# Side-chain swaps in a minibinder against a MIP18 family-like protein

The surface this binder covers has two parts: a stretch of loops where a glutamate sits among leucines, and a neighbouring, largely helical patch of nonpolar side chains with a few charges. It belongs to a MIP18 family-like domain-containing protein from Gemmatimonadota.

Target sequence: MTVTEKDIRDALKSVEDPELNLDLVVLGLIYDIEVNGADVHVVMSLTSPMCPVGDQLVREAKRAISEVDGVERCEVDLTFDPPWTPERIAPLIRSSLGL

Starting minibinder, 86 residues: SARAREARYNAIIAAIIQVLERHVREGPDLSLYALEYAYSIVDDLRKVVVERGKFDPRAARALIARAERMLRLLKRLIREKKRELQ

Structure prediction before any mutation:
Amino acid sequence: MTVTEKDIRDALKSVEDPELNLDLVVLGLIYDIEVNGADVHVVMSLTSPMCPVGDQLVREAKRAISEVDGVERCEVDLTFDPPWTPERIAPLIRSSLGL
Amino acid sequence: SARAREARYNAIIAAIIQVLERHVREGPDLSLYALEYAYSIVDDLRKVVVERGKFDPRAARALIARAERMLRLLKRLIREKKRELQ
């Protein structure tokens, strides 16, 4: 089966920020998703560099992606460049049709 | 500390609500789907503040009140959008 970006985005909706109880996609924390066959590379951020559960969230994201049928290799990179801001939520609301 | 952590997350929640309110009031028209999605986000954040407003109850009550005003606005806009679609 062909892995799509939508499949990866849907999987990442299962991963929530434990302080806000909102998923990584809603919060605009997923900066980029690249899918090349069975290989997936995601770039993500956190609401703050001071977030104490950052490593756990990266591990959970990697696990959720790895469970998608057809994924053989997954990399998840954490970045704060650019830093996350709440403005990242508004465009996602406008583009949320079909997600 | 737990107190500082609460203050930080409350500030993030307040900023999210402010951004959503600005886009609803000042931005282009939102679809029914987008309005209902915004409603669910604000409602979920309100519940977090209710559950966690432990170390600064006055700030928590103010934030809850702000969230509730936003929910009332969104509910009105959702009703208006539904009438346009009929």

All structures and binding effects described here are predicted by computation, not measured.

The binder lays two helices on this surface. Helix 1 runs from the target's E19 and L20 past W84 and P86 to I93, while helix 2 meets the target's loop from P18 to L22, along with V26, S96 and L97. Each candidate is made from the running best, initially the starting design, and compared with it.

1. What happens if helix 2 takes two swaps, D to M at position 44 and R to N at position 52? The candidate is less likely to bind, by the model. D44 only grazes the target's L22, but R52 forms a salt bridge with the target's E19 and hydrogen bonds to the backbone of P18 and E19. Losing those links may be the cost, though the candidate cannot be placed reliably and the swaps are not separated.

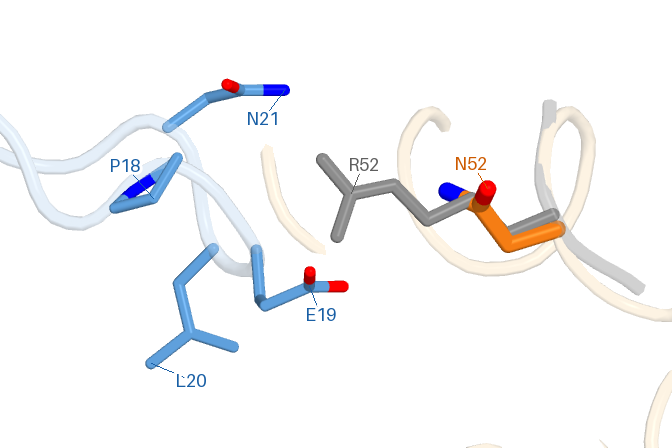
R to N at position 52 near target P18 and E19, with the old side chain gray, the new one orange and the target's residues blue. Throughout, dashed lines are the polar contacts of just the one model drawn; a bond that most other predictions lack is treated as absent in the text.

2. What about A to T at position 34, also in helix 2? By the model, binding becomes less likely. The alanine just reaches the target's I93, and the threonine version has no dependable placement. A larger, beta-branched residue may fit the space or the helix poorly, but the contacts do not settle it.

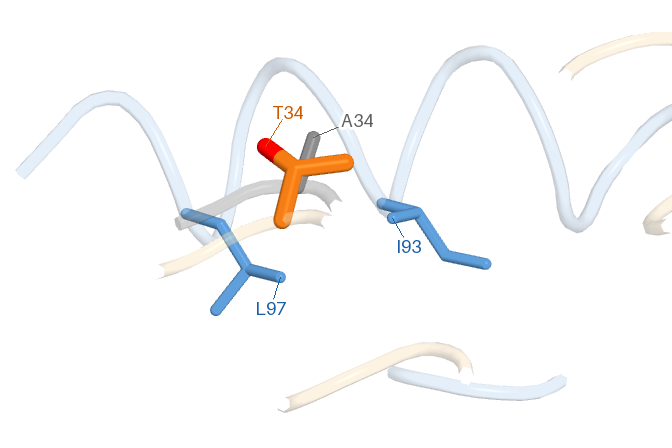
A to T at position 34, with target I93 and L97.

3. How does R to Q at position 52 fare on its own? The model rates it less likely to bind and finds no convincing arrangement for the complex. Glutamine can donate hydrogen bonds, but it is shorter than arginine and neutral, so it probably cannot reproduce the hold on the target's P18 and E19.

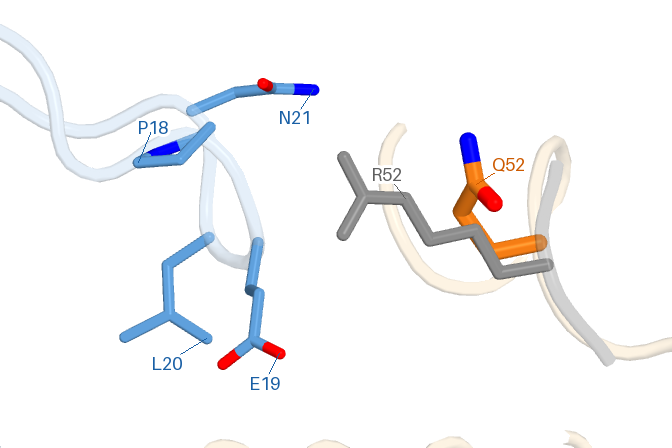
R to Q at position 52, beside the target's P18 to N21.

4. Suppose we combine Y to E at position 33 with D to K at position 44? This candidate is far more likely to bind, by the model. Y33 rests against the target's S96 and L97, whereas E33 has no lasting partner. K44 lies against the target's L22, which aspartate hardly reached, and the binder's Y9 gains contact with the target's L20. Lysine's long hydrocarbon stem plausibly suits leucine better than a short carboxylate does, although either swap could be responsible. Both enter the running best.

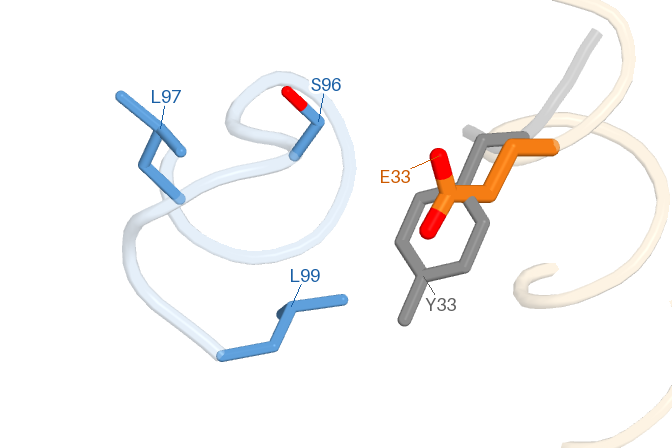
Y to E at position 33, with target S96, L97 and L99.

5. What does an aromatic ring do, with Y replacing R at position 52? R to Y makes binding far less likely in the model. Arginine's salt bridge to the target's E19 and its backbone hydrogen bonds disappear, and tyrosine finds no stable contact. The rigid, neutral ring seems ill suited to this polar edge of the loop.

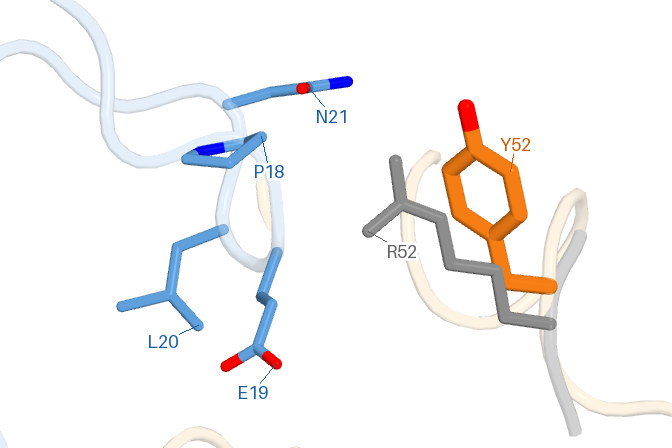
R to Y at position 52, beside the target's P18 to N21.

6. And R to L at position 22, together with I to R at position 41? The model judges the pair far less likely to bind and cannot place it with confidence. In the running best, R22 on helix 1 pairs with the target's E87, while I41 on helix 2 nestles among the target's L22, V26 and I93. Removing a salt bridge and pushing a charge into a greasy patch could each do harm.

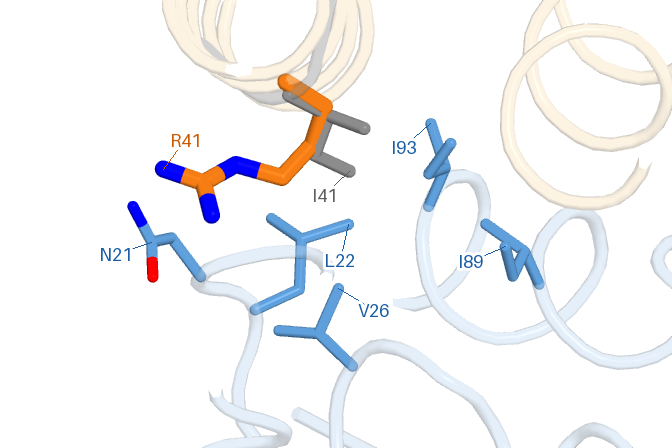
I to R at position 41, overlaid on the earlier design's pose, with target L22, V26 and I93.

7. What follows from R to D at position 5 and I to H at position 13, both in helix 1? Predicted binding is far less likely. R5's salt bridge with the target's E19 is gone, and D5 merely brushes the target's P52. H13 keeps isoleucine's contact with the target's L20 and adds a hydrogen bond to the E19 backbone, but the binder's H23 loses its bond to target E87 and the binder's V48 leaves target L20. An acid near E19 or a polar ring against leucine may outweigh the new bond.

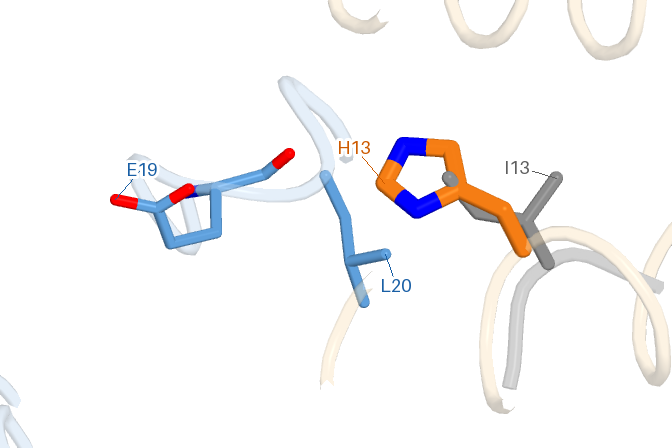
I to H at position 13, with target E19 and L20.

8. Where does K to I at position 44 leave us? About as likely to bind as before, by the model, so lysine stays. Isoleucine keeps the contact with the target's L22 and adds N21. This suggests that nonpolar contact is enough here and a positive charge is optional.

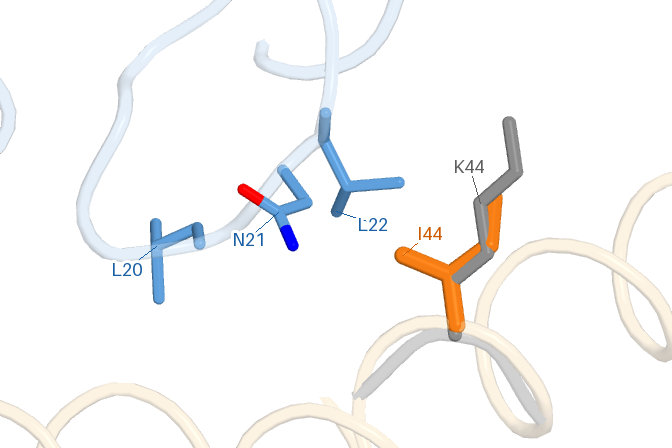
K to I at position 44, with target L20, N21 and L22.

9. What if R to M at position 8 accompanies R to N at position 52? The modelled likelihood of binding hardly moves, and neither swap is kept. On helix 1, R8 skims the target's S48 and M50 to P52, whereas M8 settles against M50. The binder's R5 and Y9 also gain target P52, and its I12 gains target T47. N52 holds none of arginine's contacts, so the gains along helix 1 may be offsetting a loss on helix 2.

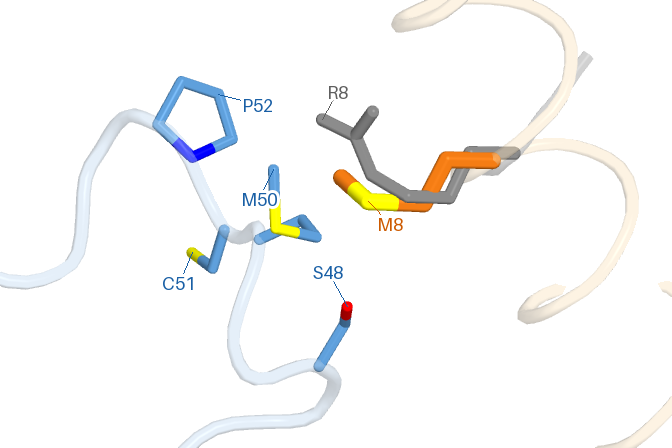
R to M at position 8, with target S48, M50, C51 and P52.

10. How does helix 1 respond to Y to R at position 9? The candidate is more likely to bind, by the model, and becomes the running best. Tyrosine leans on the target's E19 and L20, while arginine stays against E19 and adds a salt bridge to it, a plausible source of the gain. The binder's R52 gives up its own bridge to E19 and picks up a hydrogen bond to the target's N21.

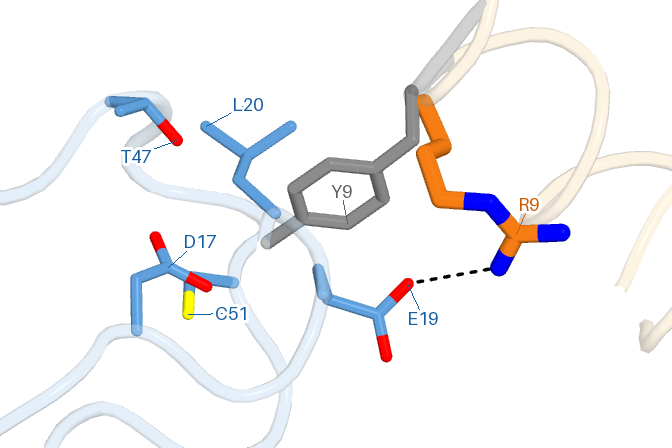
Y to R at position 9, with target D17, E19 and L20.

11. What comes of exchanging one positive residue for another, R to K at position 9? The model finds binding less likely. Lysine still touches the target's E19 but forms no salt bridge, and the binder's I41 and R52 lose target I93 and N21 respectively. Arginine's reach and broad guanidinium group appear to matter beyond its charge.

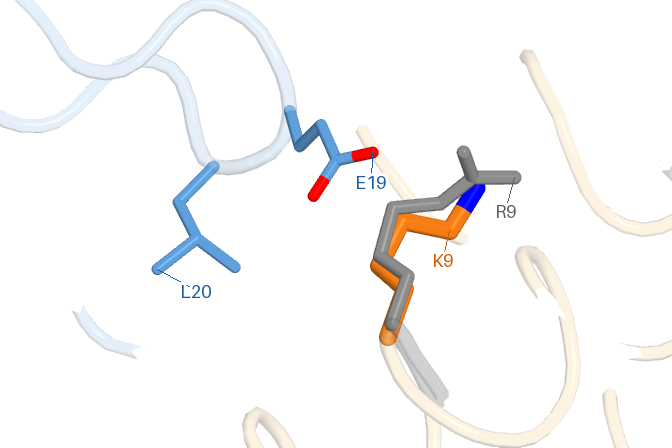
R to K at position 9, with target E19 and L20.

12. What of I to S at position 16 with R to Y at position 22? Together they leave the design far less likely to bind, by the model. I16 sits against the target's W84 and I89, whereas the small, polar serine scarcely reaches P86 and I89. Y22 loses the salt bridge to the target's E87 and finds no replacement. Helix 1 gives up both nonpolar packing and a charge pair, and their shares cannot be separated.

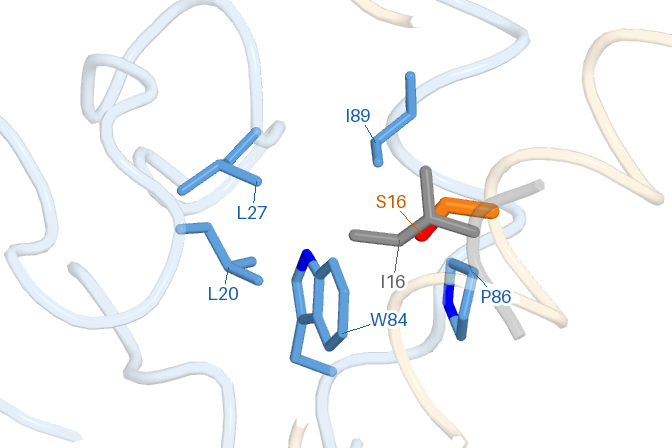
I to S at position 16, with target W84, P86 and I89.

13. How about R to K at position 52? By the model, it is about equally likely to bind, and arginine remains. Lysine keeps the hydrogen bond to the target's P18 backbone and drops the one to N21. With the binder's R9 now pairing with target E19, a long, positive donor that reaches the backbone seems sufficient.

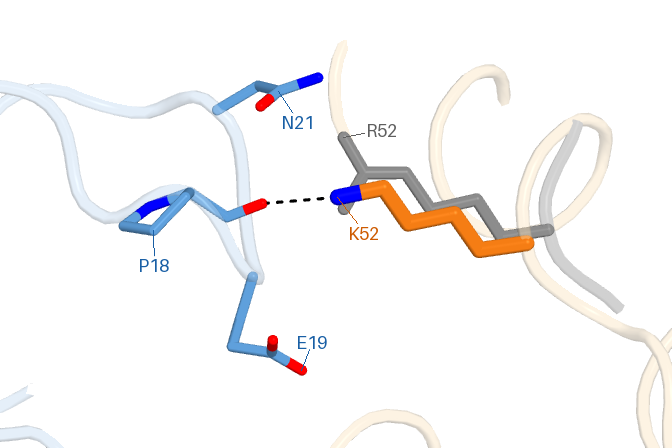
R to K at position 52, with target P18, E19 and N21.

14. What is the effect of I to V at position 16? Binding is less likely, according to the model. Valine keeps the target's I89 but trades W84 for P86, while the binder's H23 loses a hydrogen bond to target R94 and its I41 loses target I93. Isoleucine's extra carbon probably supplies the reach to the tryptophan.

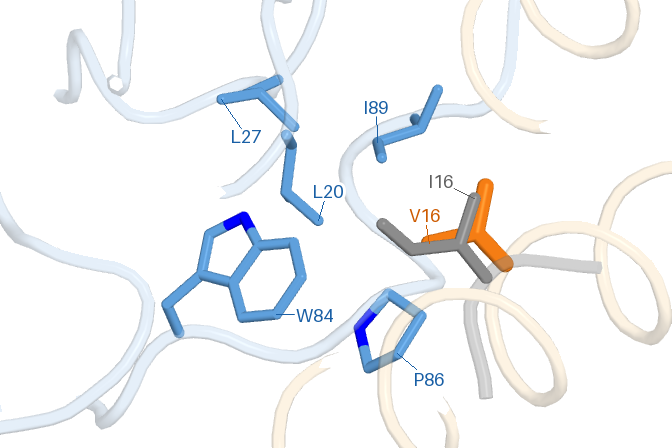
I to V at position 16, with target W84, P86 and I89.

15. What happens with Y to L at position 37, in helix 2? The model makes this candidate more likely to bind, and the swap joins the running best. Tyrosine spreads over the target's V26, I93 and L99, while leucine touches only I93. The binder's loop residue L30 now meets I93 too, as its I41 lets go. The smaller side chain may let the binder settle differently around I93, with fit mattering more than breadth of contact.

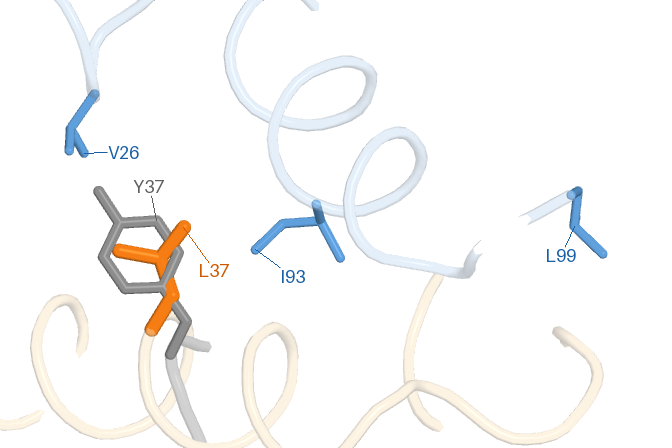
Y to L at position 37, with target V26, I93 and L99.

16. And L to V at position 30, in that loop? The predicted chance of binding is essentially unchanged, so leucine stays. Leucine rests on the target's I93 and L97, whereas valine only grazes I93, and the binder's I16 gains target P86. Either that gain compensates or the loop's packing contributes little.

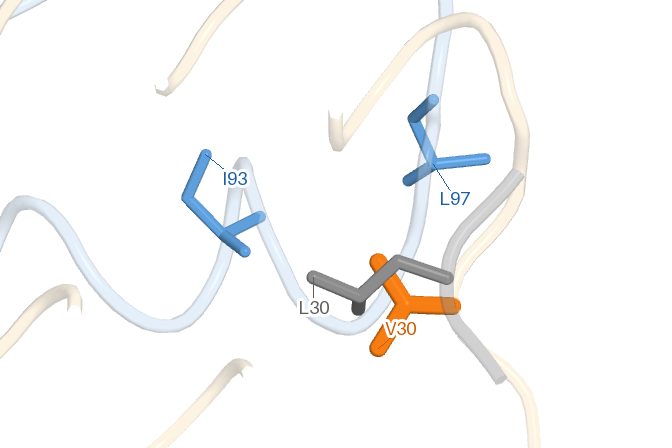
L to V at position 30, with target I93 and L97.

The best design overall is candidate 15, which by the model is far more likely to bind than the start. It carries Y to R at position 9, Y to E at position 33, Y to L at position 37 and D to K at position 44, and its interface is predicted with confidence.

Final sequence: SARAREARRNAIIAAIIQVLERHVREGPDLSLEALELAYSIVDKLRKVVVERGKFDPRAARALIARAERMLRLLKRLIREKKRELQ

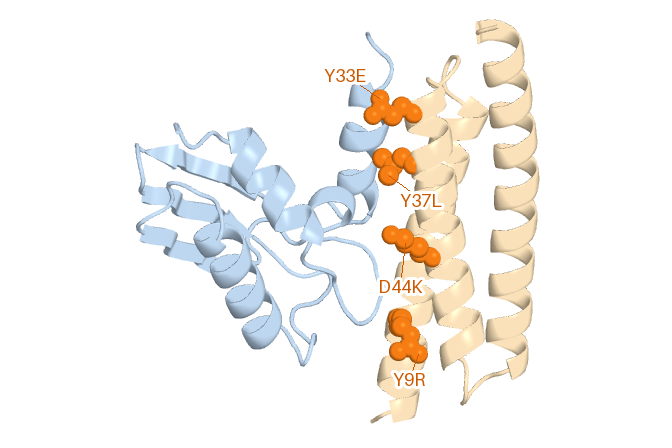
The whole final complex, with the target pale blue, the binder pale orange and the side chains that differ from the start as orange spheres.

So what does this target want? The predictions favor a nonpolar centre. On helix 1, the binder's I12 and I13 cover target L20, its A15 and V19 meet target P86, and position 16 does best with isoleucine, which reaches target W84 and I89. The binder's L20, L30 and L37 gather around target I93, with leucine preferred to tyrosine at 37 and valine tolerated at 30. Its I41, K44 and L45 cover target L22, and isoleucine serves about as well as lysine at 44.

Around that centre, the predictions favor long, positive side chains: arginine at 9 for the target's E19, arginine at 22 for its E87, and arginine or lysine at 52 for its P18 backbone. They disfavor lysine at 9, a shorter side chain at 16, threonine at 34, and glutamine or tyrosine at 52. On the evidence of paired swaps only, they also argue against an acid at 5, a polar ring at 13, removing the charge at 22 and placing a charge at 41.